The target is a type II secretion system protein from the Burkholderia cepacia complex.

Target sequence: MLFVGAQFRAALKSYYEATPPGGTPYPLSLQALLKDTRFPTAVRHLRQIYIDPLTGKSDWILVTTPNGEIMGISSASDRRPIKVDRFPPPFEAFAGKESYSEWVFYYQMLPVAVAHRSDASTAKQNAT

Starting minibinder sequence: NLYSEKEIRKMSPDDLEKVMKENYPILSQYLPDDDVDHFIKNAHKFKNFIKIILTQIFERARQ

Predicted structure:
């Protein structure tokens, strides 16, 4: 689970950071991570659309905006995680979670235009 | 009322919905109103993500 979720987060981050001026910063489908058509020569952020290894299905919970913009992904499985501690950055918050569905793989910048915090465990802004 | 990460962790989807409604003006400073409304409407589906963003927003609001 951690490897697959990390690939999705990295793809979401790559998509967000590559956003051209006036472009939508989050993909409207997982397929847009394979082929980012915001560019004349399509950019690839993800190698494949992974099936959830816990369910054996493509039944991911997609964290979306009202417009269908995908900000994050989690397993639909409520199975208890085998791994409970010693998570690598940026996944330190997964420690002690009791369900795989609590492992949310996301990339988000809060919309406030003030200084950012130096804490890298989540996407953050520093308020003045 | 601003809740700590420990308090948010224990919240049900119904609790999360109530807290978002209760603190709507604070959330609107960080998120578009349409996004806040969407998370309120779908608190069960997005419960785990809502806990993350509430923790971050309330942490900022205390500063």
């Amino acid at each position: 689970m951690l490897f697959v979720g990390a690939q999705f987060r990295a793809a979401l981050k790559s998509y967000y950071e590559a956003t051209p001026p006036g472009g939508t910063p989050y993909p409207l489908s997982l397929q847009a991570l394979l082929k980012d058509t915001r560019f004349p020569t399509a950019v690839r952020h993800l190698r494949q659309i992974y099936i959830d290894p816990l369910t054996g299905k493509s039944d991911w919970i997609l964290v979306t905006t009202p417009n269908g913009e995908i900000m994050g992904i989690s397993s639909a499985s409520d199975r208890r995680p085998i791994k409970v501690d010693r998570f690598p950055p940026p996944f330190e918050a997964f420690a002690g979670k009791e369900s795989y569905s609590e492992w949310v793989f996301y990339y988000q910048m809060l919309p406030v235009a003030v200084a950012h915090r130096s804490d890298a465990s989540t996407a953050k802004q520093n308020a003045t | 009322n601003l809740y700590s990460e420990k308090e948010i962790r224990k919240m049900s989807p119904d609790d999360l919905e109530k807290v978002m409604k209760e603190n709507y003006p604070i959330l609107s400073q960080y998120l578009p109103d349409d996004d806040v409304d969407h998370f309120i409407k779908n608190a069960h589906k997005f419960k785990n993500f809502i806990k993350i963003i509430l923790t971050q927003i309330f942490e900022r609001a205390r500063q």

All structures and binding outcomes described here were computed predictions, and none was measured in an experiment.

## Candidate 1: Q56Y

Q56Y, in the binder's third helix, was predicted to destabilize the complex severely compared with the starting design, which served as the first baseline. Gln56 had hydrogen-bonded to Tyr106 on a target strand. With tyrosine, no reliable binding arrangement emerged, perhaps because the bulky, rigid ring could not reproduce that bond in the available space. The edit was dropped.

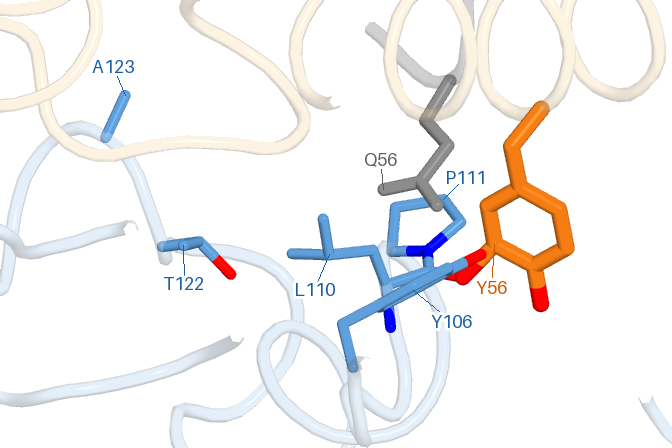
Q56Y near target Tyr106, Leu110 and Pro111, with the old side chain in gray, the new one in orange and target residues in blue. These views use one predicted model apiece and draw its polar contacts as dashes; a bond that most other predictions lack is treated as absent in the text.

## Candidate 2: L31P

The loop edit L31P was predicted to be highly damaging and was discarded. Binder Leu31 had only grazed target Gln108 and Pro111, yet the proline variant could not be placed with confidence. Such faint contacts hardly explained the loss. Proline restricts the backbone and may have distorted the loop leading into the third helix.

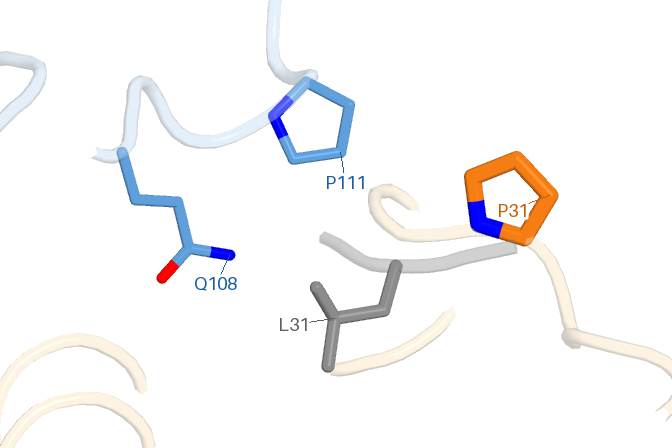
L31P laid onto the baseline pose, beside target Gln108 and Pro111.

## Candidate 3: R60F

R60F, late in the third helix, was predicted to be tolerated, without enough benefit to replace the baseline. Phenylalanine rested against target Leu110 as arginine had, and binder Gln56 gained contact with the same leucine. Arginine's hydrocarbon stem and an aromatic ring can both cover a nonpolar surface, so the positive charge appeared dispensable.

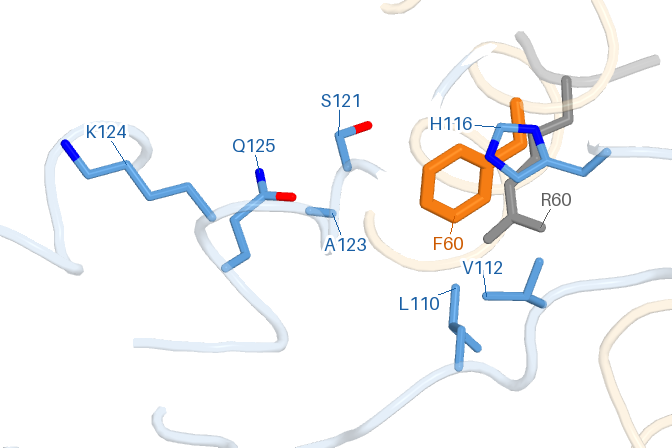
R60F with target Leu110, Val112 and His116.

## Candidate 4: I52Y

A large destabilization was predicted for I52Y, which was set aside. Ile52, in the binder's third helix, had nestled against the target's strand residues Val104 and Tyr106. The variant had no dependable docked structure. A compact, branched side chain probably suited this hydrophobic patch better than a long ring ending in a hydroxyl.

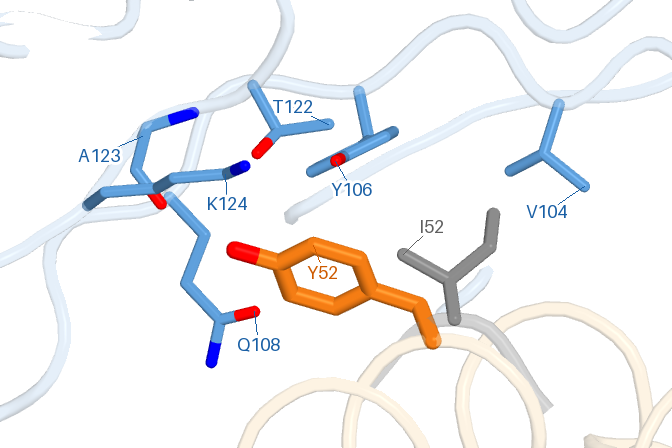
I52Y overlaid on the baseline pose, near target Val104 and Tyr106.

## Candidate 5: F49H

F49H was predicted to be severely damaging, so phenylalanine stayed. One helical turn before Ile52, binder Phe49 had lain across target Val63, Met71 and Tyr106. Histidine left the binding mode uncertain. Although also aromatic, it is smaller and more polar, and its nitrogens may have lacked partners on this largely nonpolar surface.

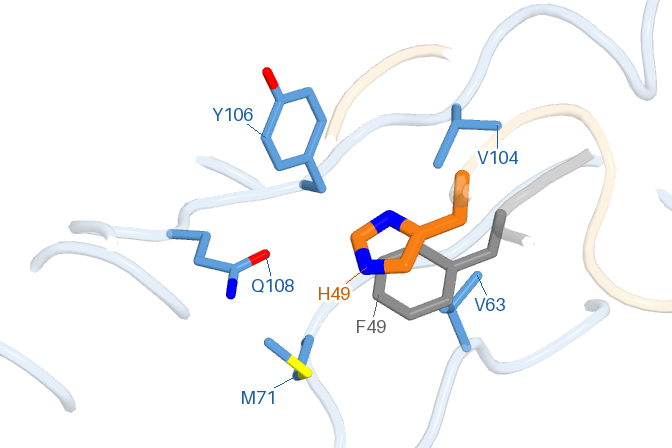
F49H among target Val63, Met71 and Tyr106.

## Candidate 6: L31Y

L31Y was predicted to destabilize the complex and was not kept. The binder adopted a different pose, in which Tyr31 brushed target Pro40, whereas leucine had lightly touched Gln108 and Pro111. The larger ring may have fitted poorly in the original arrangement, though the contacts alone did not show why.

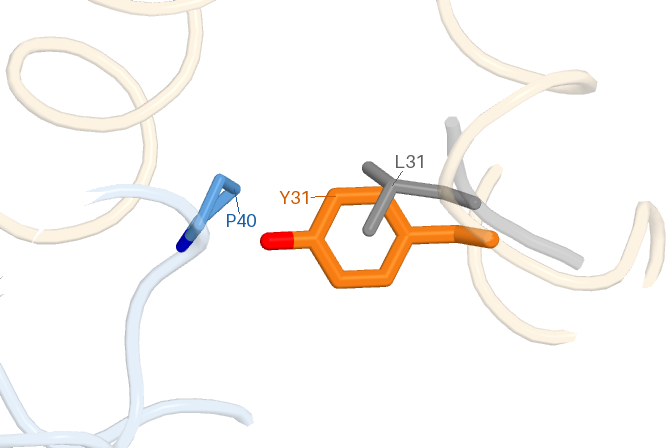
L31Y near target Pro40, with the old binder laid onto the new pose.

## Candidate 7: R60K

The prediction for R60K was essentially neutral, and the baseline stood. Lysine preserved the charge but only skimmed target Leu110. Elsewhere, binder Arg9 came close to target Lys97, a potentially repulsive pairing of positive charges. Neither difference had an evident cost, again suggesting that position 60 was permissive.

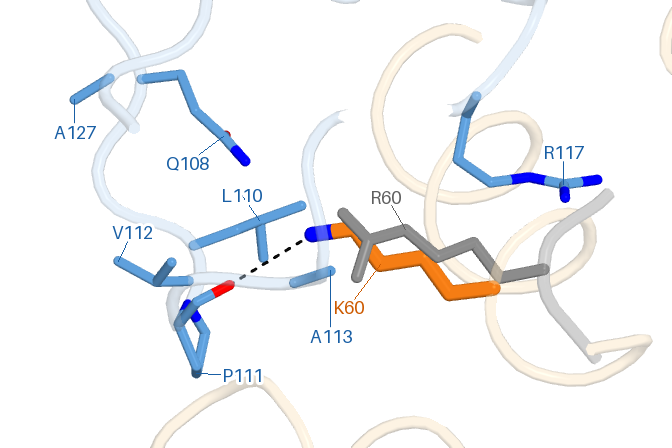
R60K beside target Leu110, Pro111 and Val112.

## Candidate 8: L31V

L31V was predicted to be damaging and was rejected. The binder again docked differently, with Val31 against target Pro21 in place of leucine's light contacts with Gln108 and Pro111. Proline, tyrosine and valine had all fared worse than leucine, suggesting that its particular shape supported the loop or the original pose.

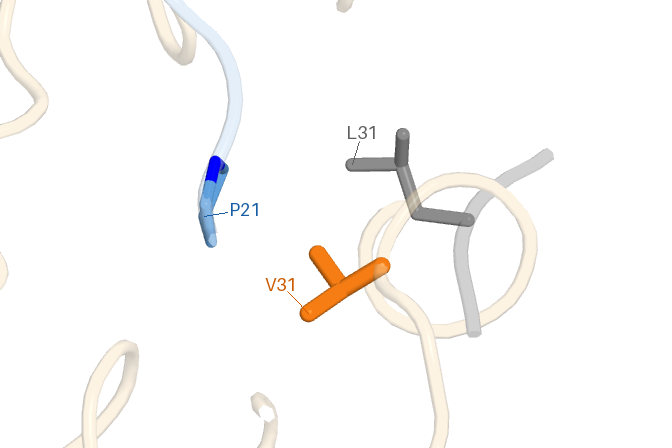
L31V next to target Pro21, with the old binder superposed on the new pose.

## Candidate 9: F46Q

F46Q, in the third helix, was predicted to stabilize the complex and became the new baseline. Phe46 had leaned on target Val63, whereas glutamine hydrogen-bonded to the backbone of neighboring Leu62. The pose shifted: binder Asp35 met target Pro66, and binder His38 gained a hydrogen bond and close contact with target Thr64.

Exposed backbone groups on a strand offer hydrogen-bonding partners that an amide can use and a phenyl ring cannot. The gain plausibly came from both this pairing and the resettled helix.

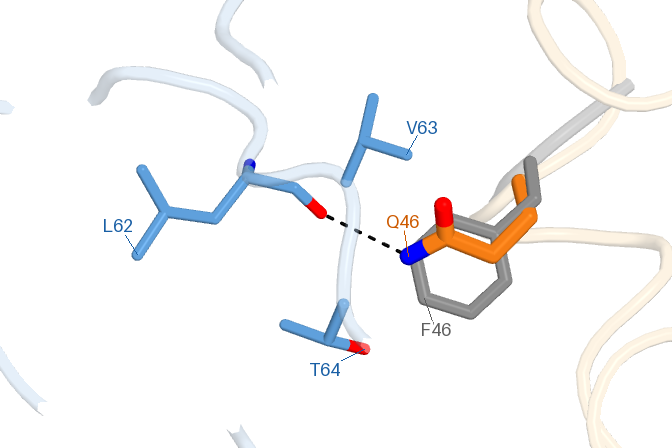
F46Q alongside target Leu62, Val63 and Thr64.

## Candidate 10: Q63F

Added to the F46Q baseline, Q63F was predicted to be damaging and was left behind. Neither glutamine nor phenylalanine at the binder's C-terminus made lasting contact with the target, so the contacts did not explain the result. An exposed hydrophobic ring with nothing to cover was one possible liability.

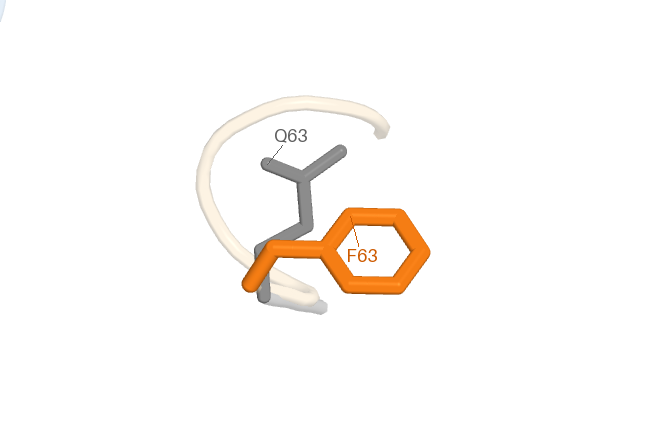
Q63F, with no target residue close enough to be drawn.

## Candidate 11: F49D

F49D was predicted to destabilize the complex greatly and was discarded. Binder Phe49 had covered target Val63, Met71 and Tyr106, and aspartate yielded no trustworthy arrangement. Burying a charge without a partner is costly. Together with F49H, this suggested that the site needed a substantial nonpolar side chain.

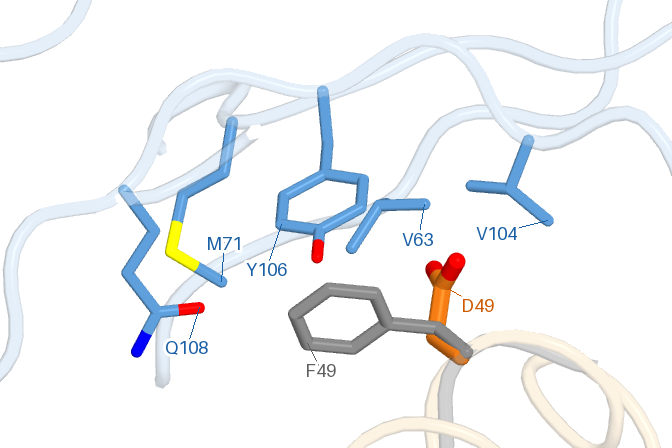
F49D superposed on the baseline pose, near target Val63, Met71 and Tyr106.

## Candidate 12: D35N

D35N, near the start of the third helix, was predicted to be tolerated but was not adopted. Asparagine retained aspartate's contact with target Pro66, while binder His38 lost its packing against target Thr64. Removing the charge at nearly constant size achieved little, implying that charge was not the limitation here.

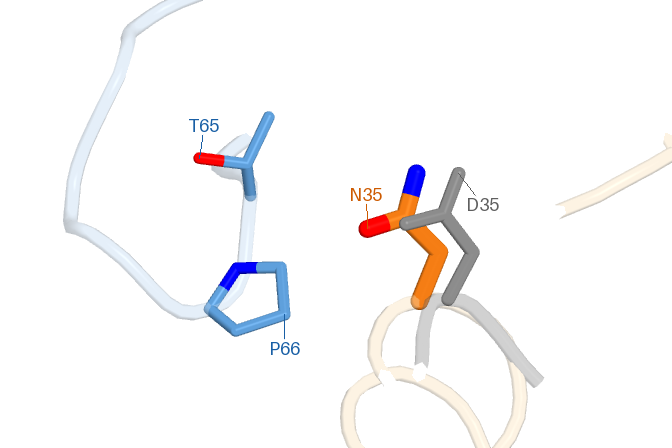
D35N beside target Thr65 and Pro66.

## Candidate 13: D35F

D35F was predicted to be advantageous and joined F46Q in the baseline. Where aspartate had contacted only target Pro66, phenylalanine reached Thr65, Pro66, Met71 and Leu110. Binder Asp34 also settled against Pro66, and binder Gln46 added a hydrogen bond to the backbone of target Thr64.

Since asparagine had made no difference, the benefit probably came from the ring's size and hydrophobicity, which let it bridge nonpolar surfaces on separate target segments.

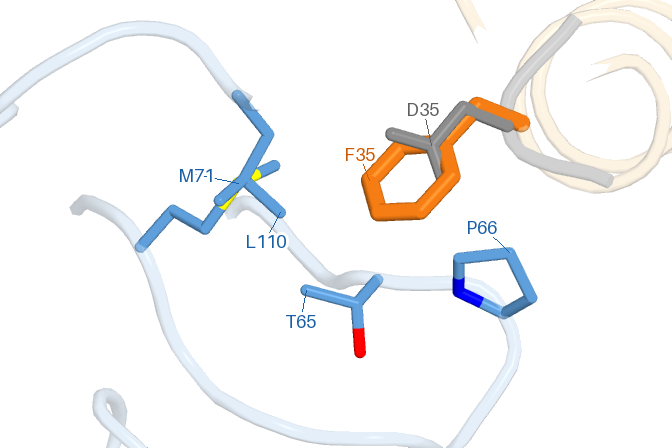
D35F with target Thr65, Pro66, Met71 and Leu110.

## Candidate 14: D34E

No appreciable change was predicted for D34E, so the F46Q/D35F baseline remained. At the start of the binder's third helix, glutamate touched target Pro66 just as aspartate had. The added methylene kept the negative charge and apparently found nothing further to engage.

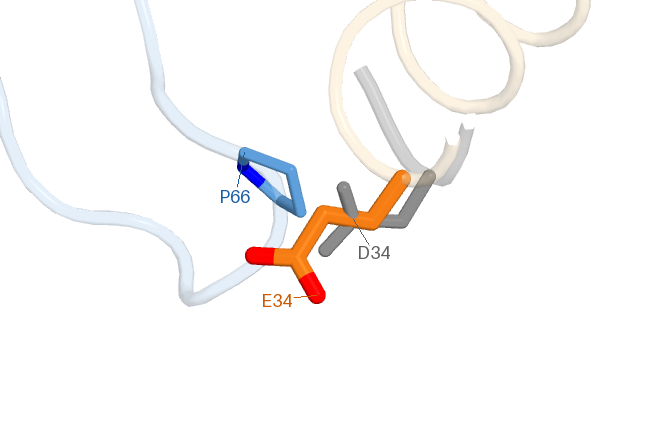
D34E next to target Pro66.

## Candidate 15: R60L

R60L was predicted to be tolerated, and arginine was retained. In this baseline, binder Arg60 lay against target His116 and hydrogen-bonded to it, while leucine merely grazed Ala115 and Ser118. Binder Phe49 gained contact with target Met109, and binder Gln46 lost its bond to the Thr64 backbone. The His116 interaction thus seemed expendable, consistent with the earlier tolerance at position 60.

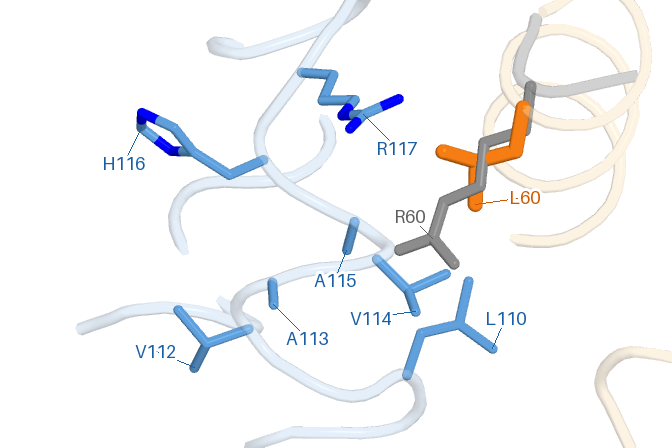
R60L near target Val112, Ala115 and His116.

## Candidate 16: Y30H

Y30H, in the second helix, was predicted to leave stability about unchanged and was not carried forward. Tyrosine had lightly touched target Leu110 and Val112, and histidine brushed only Leu110. As the pose shifted, binder Leu31, Phe35 and Phe49 gained contact with target Met109, while Phe35 lost Leu110. These exchanges may have roughly balanced.

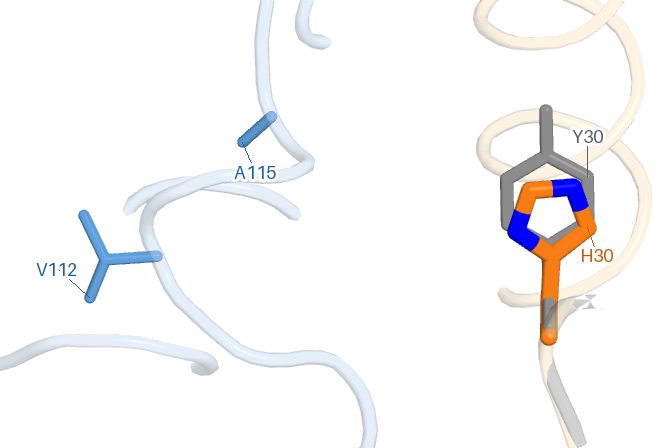
Y30H with target Val112 and Ala115.

## Candidate 17: E59Q

The third-helix edit E59Q was predicted to be neutral, leaving the baseline in place. Binder Glu59 had made only glancing contact with target Ser121, and glutamine had no persistent partner. The negative charge at this peripheral position apparently contributed little.

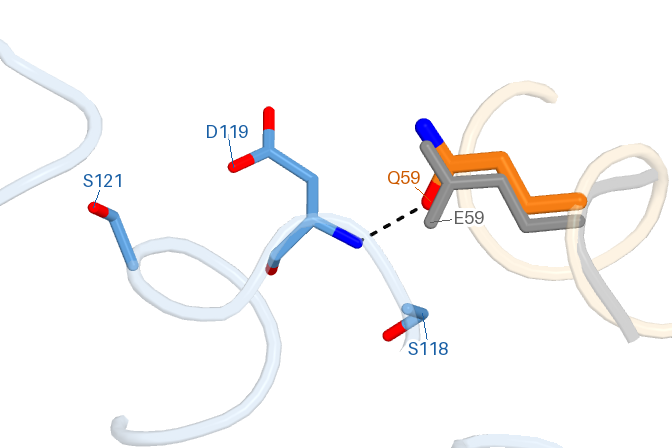
E59Q near target Ser118, Asp119 and Ser121.

## Candidate 18: E5I

E5I, in the first helix, was predicted to be tolerated and was not adopted. Binder Glu5 had only just reached target Lys97, and isoleucine made no stable contact, suggesting that those opposite charges mattered little. Elsewhere, binder Arg9 bonded to the backbone of target Gly96 and binder Phe49 met Met109. However, binder Phe35 lost target Leu110, and Gln46 lost its Thr64 backbone bond.

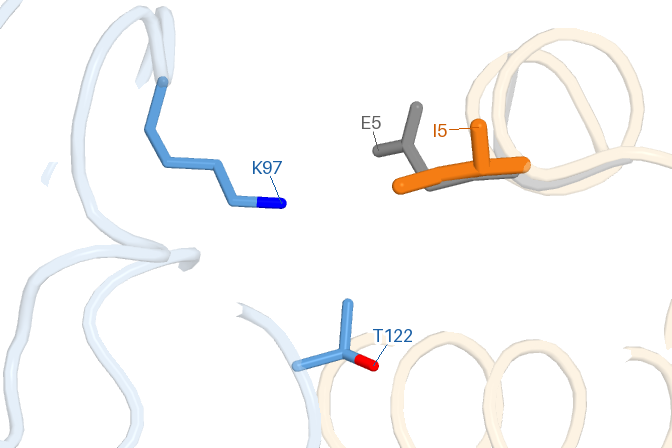
E5I with target Lys97 and Thr122.

## The resulting design

The best design overall was F46Q/D35F. It was predicted to form a much more stable complex than the starting design, with a confidently modelled interface.

Final sequence: NLYSEKEIRKMSPDDLEKVMKENYPILSQYLPDDFVDHFIKNAHKQKNFIKIILTQIFERARQ

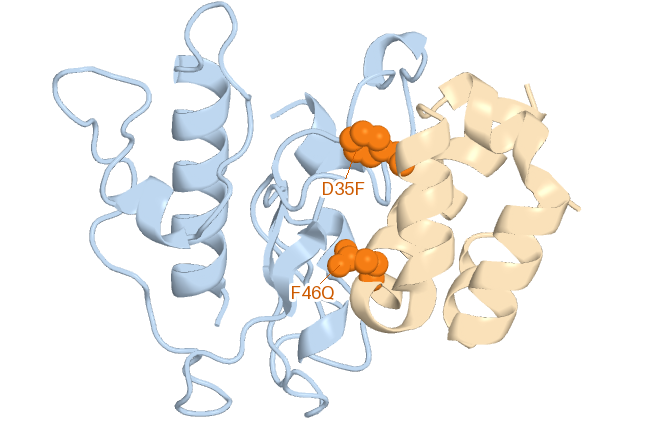
The whole final complex, with the target in pale blue, the binder in pale orange and the side chains that differ from the start as orange spheres.

## What this target wants from a binder

The predictions favored an interface carried mainly by the binder's third helix, with hydrophobic side chains of the right shape at its center. Phe49 covered target Val63, Met71 and Tyr106, and Ile52 fitted against Val104 and Tyr106. A large nonpolar ring at position 35 extended that coverage to Thr65, Pro66 and Leu110.

Around this core, the predictions favored hydrogen-bonding side chains. Binder Gln46 paired with the backbone of target Leu62 and Thr64, and binder Gln56 with target Tyr106 and Asn126. Binder His38 bonded to target Thr64 and Thr65, and binder Asn48 to the Ser101 backbone, although neither was edited to test its importance. Leucine remained the preferred residue at binder position 31, where it finally rested against target Leu110.

The changes to avoid, according to the predictions, were polar or charged replacements at binder position 49, tyrosine at 52 or 56, proline, tyrosine or valine at 31, and phenylalanine at 63. Positions 5, 30, 34, 59 and 60 accepted the edits tried without clear gain. Overall, the predictions favored placing aromatic rings where they could span nonpolar target surface, and amides where the target offered backbone to pair with.